# Redesigning a nanobody against a bacterial glutaredoxin

The target is a bacterial glutaredoxin: MLEGMTKMFVAKGKKVTEVDLKKDRPDDAALAKLMLGPTGNLRAPTIKVGKTVLVGFHPETYEAVFG

The starting nanobody, numbered sequentially: QVQLVESGGGLVQAGGSLRLSCAASGSISSISPMGWYRQAPGKQRDFLAVIDDDGNTAYADSVKGRFTISRDNAKNTAYLQMNSLKVEDTAVYYCAAIDADYPGRNYWGQGTQVTVSS

Modelled complex:
Amino acid sequence: MLEGMTKMFVAKGKKVTEVDLKKDRPDDAALAKLMLGPTGNLRAPTIKVGKTVLVGFHPETYEAVFG
Amino acid sequence: QVQLVESGGGLVQAGGSLRLSCAASGSISSISPMGWYRQAPGKQRDFLAVIDDDGNTAYADSVKGRFTISRDNAKNTAYLQMNSLKVEDTAVYYCAAIDADYPGRNYWGQGTQVTVSS
Repeated sequence: MLEGMTKMFVAKGKKVTEVDLKKDRPDDAALAKLMLGPTGNLRAPTIKVGKTVLVGFHPETYEAVFG
Repeated sequence: QVQLVESGGGLVQAGGSLRLSCAASGSISSISPMGWYRQAPGKQRDFLAVIDDDGNTAYADSVKGRFTISRDNAKNTAYLQMNSLKVEDTAVYYCAAIDADYPGRNYWGQGTQVTVSS
């Protein structure tokens, strides 16, 4: 999923964390902790927008996806 | 250039269903993501649903379980199946899309009216 992606936004509750996937890319274990839920499945929802990945639901982010 | 054309809107009784379509046409190789929004008079535009080219989806809580987004990649068309409609769902429904080859190019349809009567 992350091949060619440059940025990831992780929403947990009302907080959104920006992750740099090209310069300060976390290792695979750190990425799994950010992207996976307690059951080992990807946190829902996970959507690709251009070179950005949106993990988790943040209403304001989804209001702005298409400008 | 890309044009988005919504269809399927109209008048429906509460509890009913409608299926909206959004066809993209023009000189594009692929579109991802595609999404649906709505705006009622005097209200802000609301996110409803989005689908990417891998079939991943996201929904606003207000429509989850009632609305289903899908797409046909061969036709560059997205669909919104709306079930169990309520008077509160009355709005102009807009389709949106991003050109996957040029992510800064965002497209919006002109909107289609959905009116739910009690």

Every structure and binding outcome here is predicted, not measured.

## Step 1

With N to W at position 56 and A to L at position 96, the binder is predicted to bind far less favorably than the starting design, our first reference. Originally, N56 grazes target T46 and I47, while A96 rests against target F66. The added bulk may not fit, as the variant has no reliable pose.

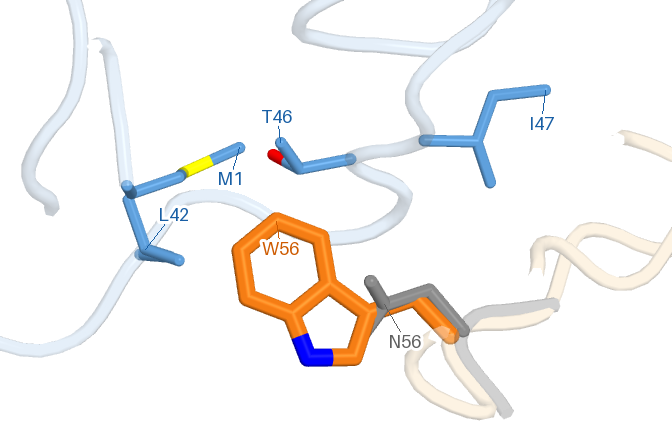
N to W at position 56 near target T46 and I47, with the old side chain gray, the new orange and target residues blue. Here and below, any dashes link polar atoms that lie close in one sampled model; only those that persist from model to model count as bonds in the text.

## Step 2

Combining D to R at position 52, D to E at 53, T to S at 57 and I to P at 98 gives a seemingly much weaker binder in the model. No dependable pose emerges. D52 normally hydrogen-bonds to the backbone of target K48, and arginine would bring positive charge beside that lysine, one possible cause.

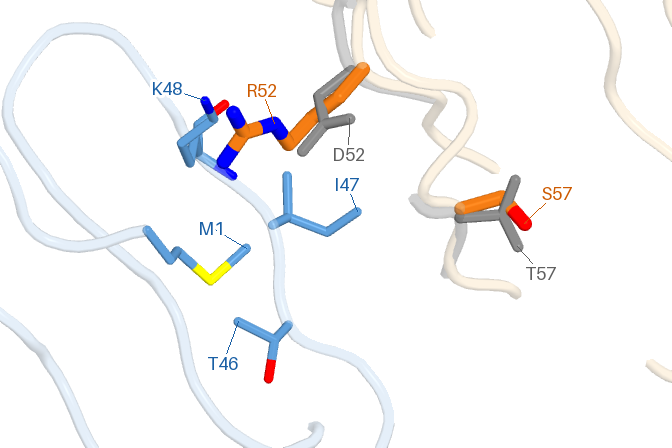
D to R at 52 and T to S at 57, overlaid on the reference pose near target I47 and K48.

## Step 3

M to W at position 34 and T to P at 57 move predicted binding upward, and this becomes the reference. Old and new side chains alike only brush the target, position 34 at F66 and position 57 at P45 and I47. The benefit may be indirect: binder S32 gains hydrogen bonds to the target backbone at K48 and G50, and D52 settles against target I47.

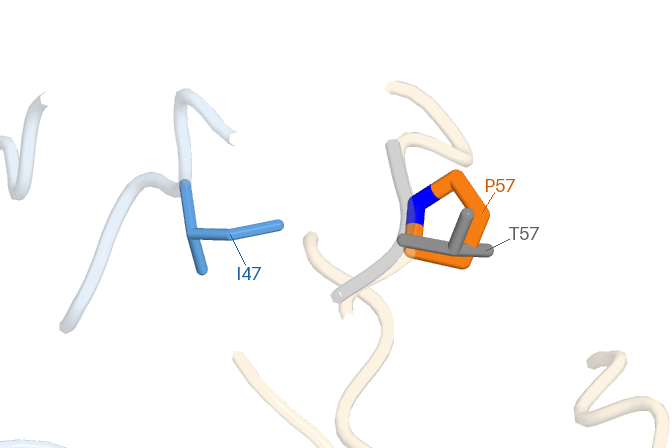
T to P at 57 beside target I47.

## Step 4

Carrying D to V at position 52, P to N at 57, A to F at 58 and I to A at 98, the binder forms a far weaker predicted interaction, with no credible pose. Valine lacks D52's hydrogen-bonding side chain, and phenylalanine may crowd the spot where A58 meets target P45, I47 and Y62.

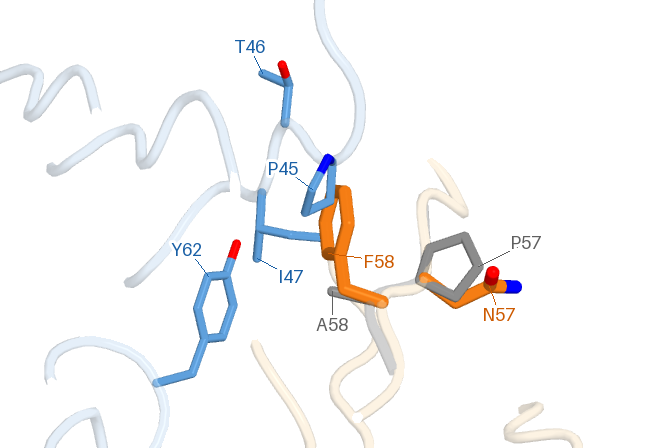
A to F at 58 and P to N at 57, overlaid on the reference pose near target P45, I47 and Y62.

## Step 5

The variant with D to V at position 53 and A to Q at 100 performs better than the reference computationally, and replaces it. Position 53 gives up a salt bridge to target K48. Meanwhile Q100 reaches target G50, which alanine hardly touched, and hydrogen-bonds to its backbone. Either replacement could be responsible.

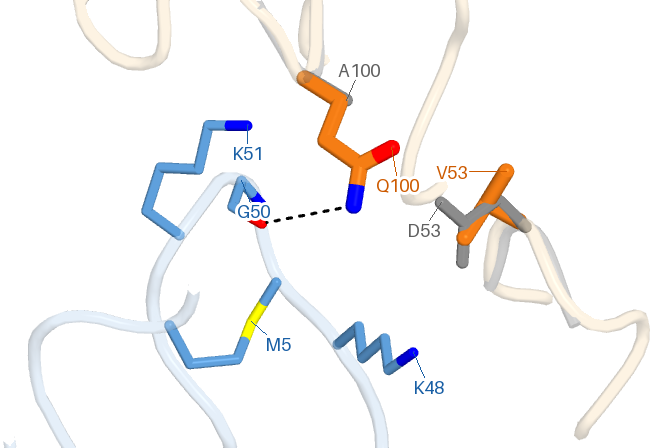
A to Q at 100 and D to V at 53 with target K48, G50 and K51.

## Step 6

V to I at position 50, P back to T at 57, A to I at 96 and I to Q at 98 render the binder more potent in the prediction, and all carry forward. I50 keeps valine's target partners, I47, Y62 and F66, perhaps filling that hydrophobic patch more snugly. I96 extends beyond F66 to the target's terminal G67, while Q98 keeps F66 but lets go of V65.

Binder Y37 shifts its hydrogen bond from the backbone of target Y62 to that of F66, and binder N106 gains one to G67. S32's bonds disappear.

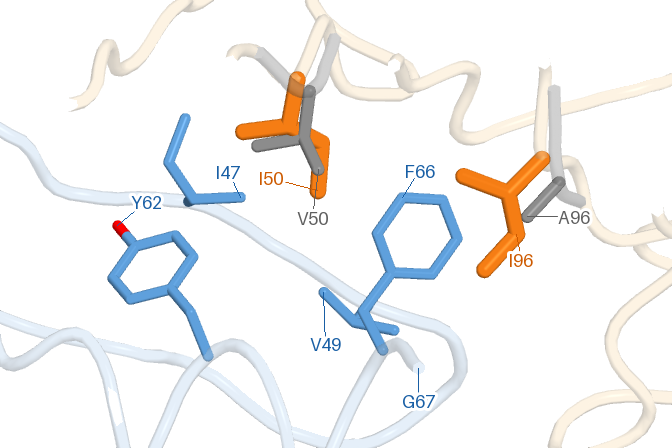
V to I at 50 and A to I at 96 with target I47, Y62, F66 and G67.

## Step 7

Computationally, A to L at position 58 with A to V at 97 compares very unfavorably with the reference. Leucine adds target F57 to alanine's partners, but position 97 loses its faint touch on F66, and binder Y37 leaves target E63 and G67. The larger side chains may nudge the binder out of place.

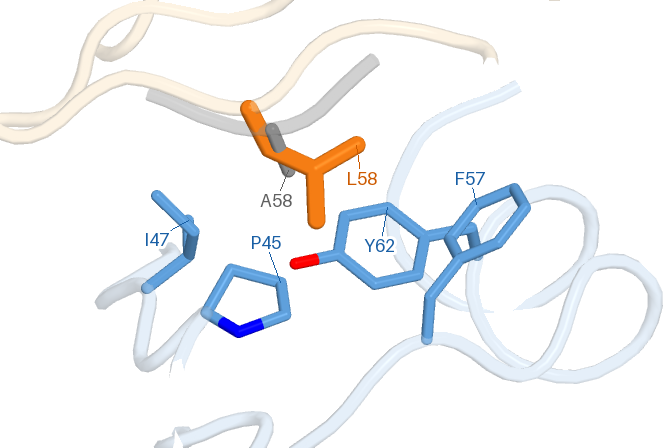
A to L at 58 among target P45, I47, F57 and Y62.

## Step 8

Reverting I to V at position 50, V to D at 53, I to A at 96 and Q to A at 100 yields a much weaker modelled binder. The salt bridge from position 53 to target K48 returns, but position 96 and binder Y37 both lose target G67. Position 100 has no steady contact either way in this background. Hydrophobic filling may matter more than the extra charge pair.

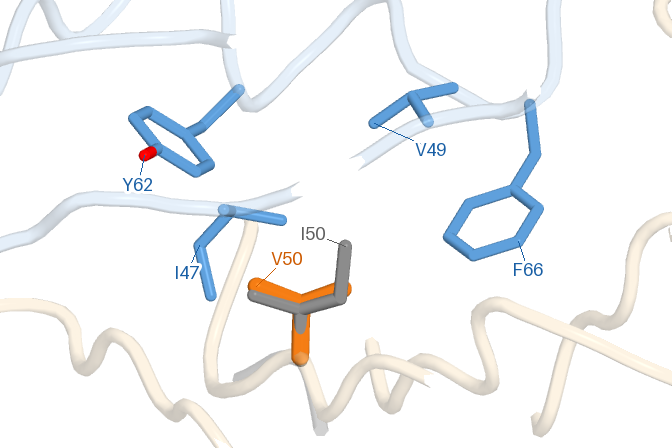
I to V at 50 facing target I47, Y62 and F66.

## Step 9

P to R at position 33 and D to N at 52 send predicted binding sharply downward, leaving no trustworthy pose. P33 normally lies against target V49 and F66, a greasy surface poorly suited to arginine. Asparagine keeps D52's shape but removes its charge beside target K48.

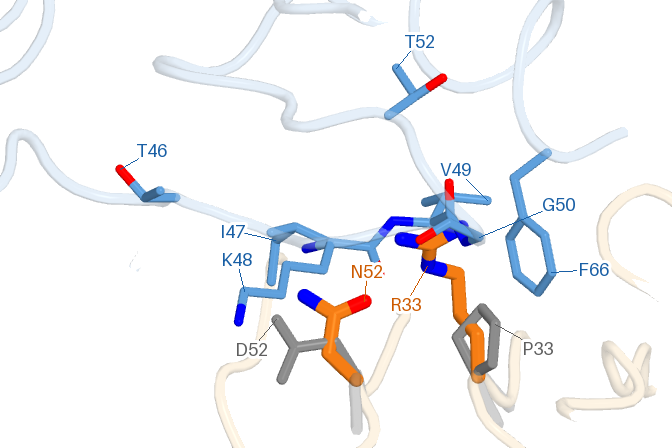
P to R at 33 and D to N at 52, overlaid on the reference pose near target K48, V49 and F66.

## Step 10

With Y to V at position 59 and Q to L at 98, the computed interaction is far weaker than the reference's. Position 59 still skims target F57, but leucine only grazes target F66, where glutamine sat firmly. Binder R45 gains a salt bridge to target E63, while Y37 loses its hold on F66 and G67.

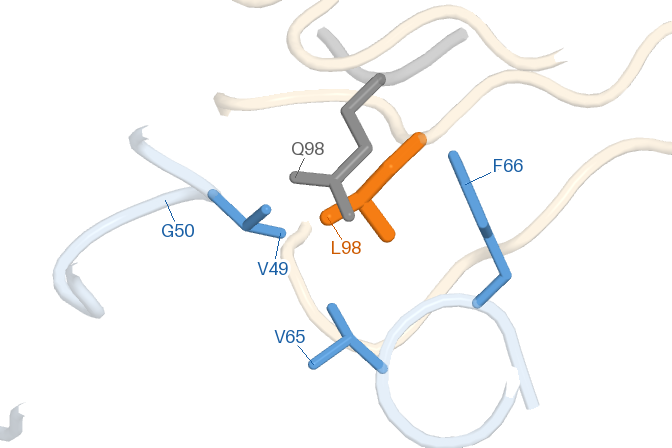
Q to L at 98 near target V49 and F66.

## Step 11

The variant with P to Y at position 33 and G to P at 35 performs far worse in the model and finds no convincing pose. Tyrosine may be too large for P33's place against target V49 and F66. Proline could also distort the binder strand at G35, which lies just by F66.

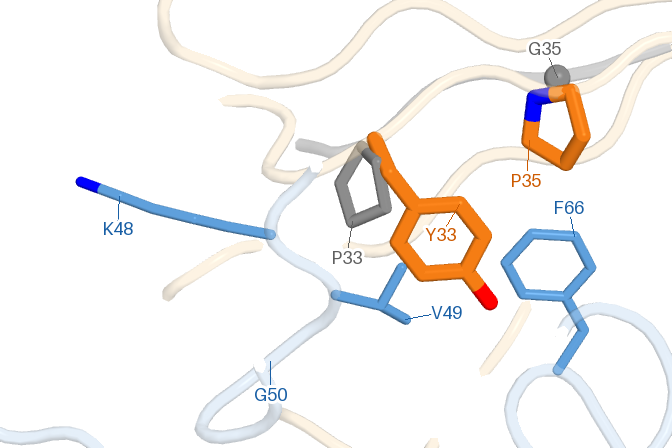
P to Y at 33 and G to P at 35 near target V49 and F66.

## Step 12

I to L at position 50 and Q to K at 98 make the binder much less potent, by prediction. Leucine keeps isoleucine's target partners, and lysine adds target V49 and a hydrogen bond to the backbone of V65. Yet binder Y37 again loses F66 and G67, suggesting that how the binder sits matters more than added contacts.

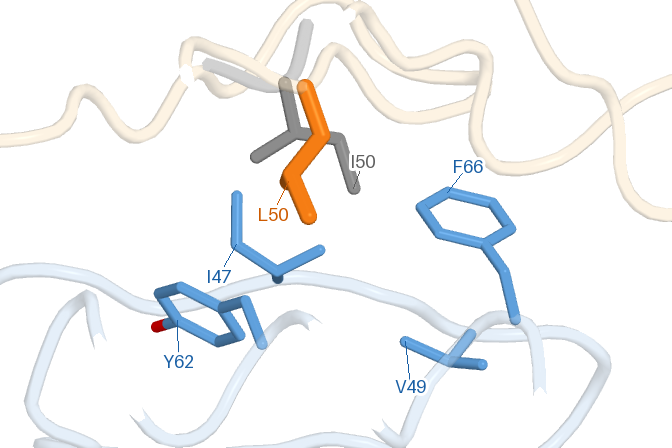
I to L at 50 among target I47, Y62 and F66.

## Step 13

Carrying I to D at position 50, D to I at 54, A to R at 58 and Y to F at 59, the binder is computed to bind far less favorably. Its pose is unresolved. Positions 50 and 58 would press charges against the hydrophobic patch at target I47 and Y62, while position 54 forfeits its salt bridge to target K48.

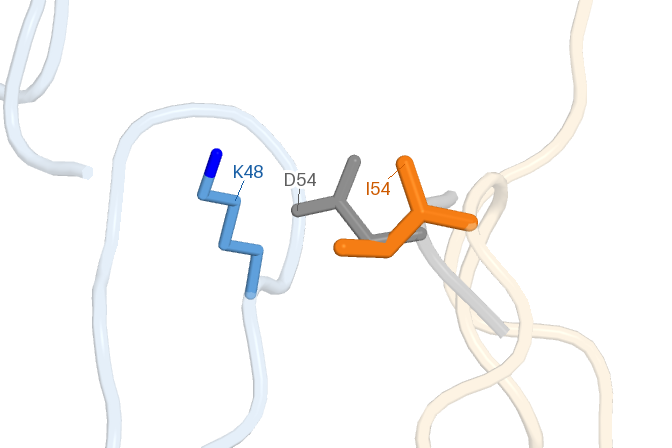
D to I at 54, overlaid on the reference pose beside target K48.

## Step 14

G to S at position 35, D to Y at 52, Y to H at 59 and N to Q at 106 produce a much weaker predicted binder, without a settled pose. Tyrosine may overfill D52's place beside target I47 and K48. Glutamine's extra length could also spoil N106's hydrogen bond to target G67.

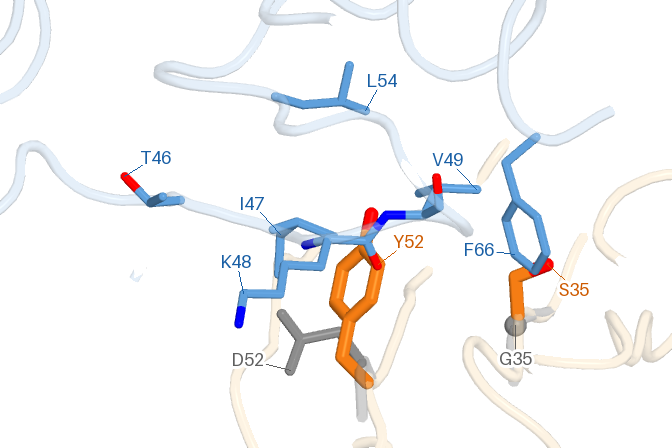
D to Y at 52 and G to S at 35, overlaid on the reference pose near target I47, K48 and F66.

## Step 15

For V to T at position 53, A to G at 58, I to T at 96 and N to R at 106, predicted binding falls steeply. No reliable pose remains. Glycine and threonine plausibly weaken hydrophobic packing on target Y62 and F66 respectively, and arginine replaces the asparagine bonded to target G67.

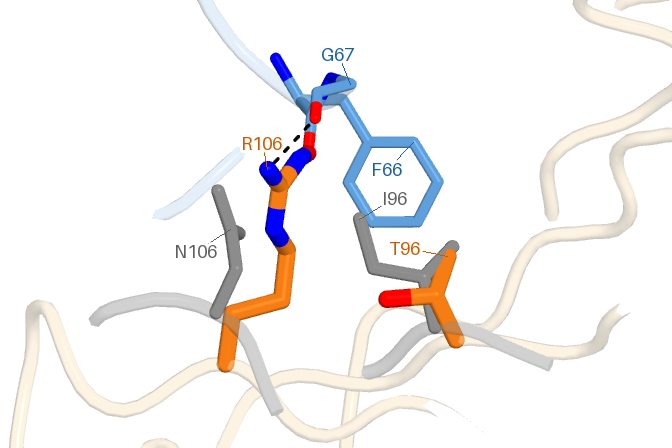
N to R at 106 and I to T at 96 near target F66 and G67.

## Step 16

With N to T at position 56 and Y to N at 59, the modelled interaction is weaker than the reference's. T56 leans more firmly on target I47, and position 59 still just brushes target F57. These contacts do not explain the decline.

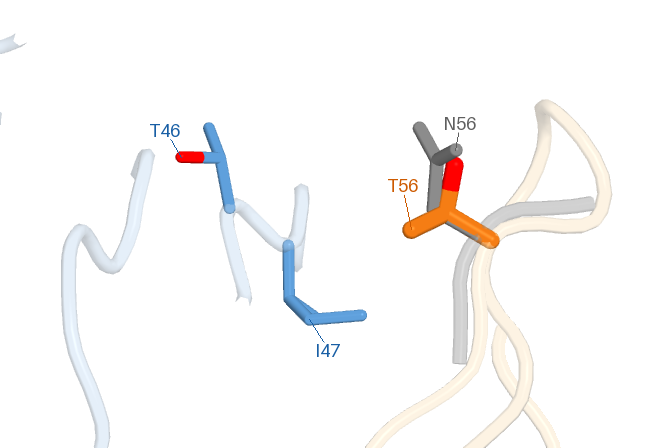
N to T at 56 beside target T46 and I47.

## What this target wants

The best design comes from step 6 and is predicted to bind far better than the start. It carries W34, I50, V53, I96, Q98 and Q100: QVQLVESGGGLVQAGGSLRLSCAASGSISSISPWGWYRQAPGKQRDFLAIIDVDGNTAYADSVKGRFTISRDNAKNTAYLQMNSLKVEDTAVYYCIAQDQDYPGRNYWGQGTQVTVSS

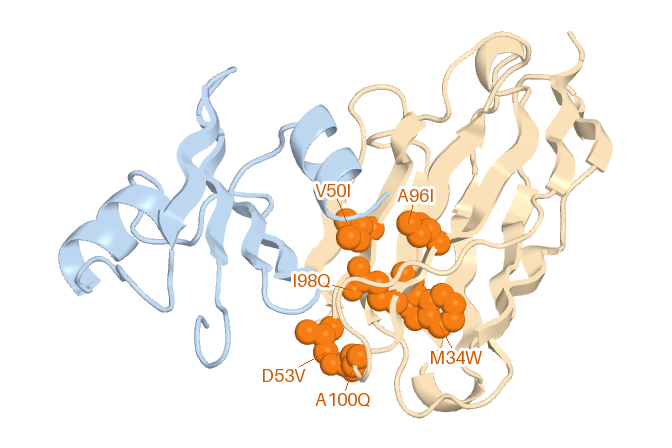
The final complex, with the target pale blue, the binder pale orange and side chains differing from the start as orange spheres.

The predictions favor well-fitted hydrophobic cover over target I47, Y62 and F66: isoleucine at binder positions 50 and 96, compact P33 and A58, and aromatic F47 against target F57 and Y62.

Polar groups secure the edges. Binder D52 hydrogen-bonds to the backbone of target K48, and D54 pairs with its charge. At the target's tail, binder Y37 and N106 bond to the backbone of F66 and G67, with Q98 and W108 packed alongside.

The predictions argue against charges on the hydrophobic patch, bulk at binder positions 33 and 58, replacing D52, and new contacts that cost Y37 its grip on the tail. Every step changes several residues, so these preferences are inferred from combinations.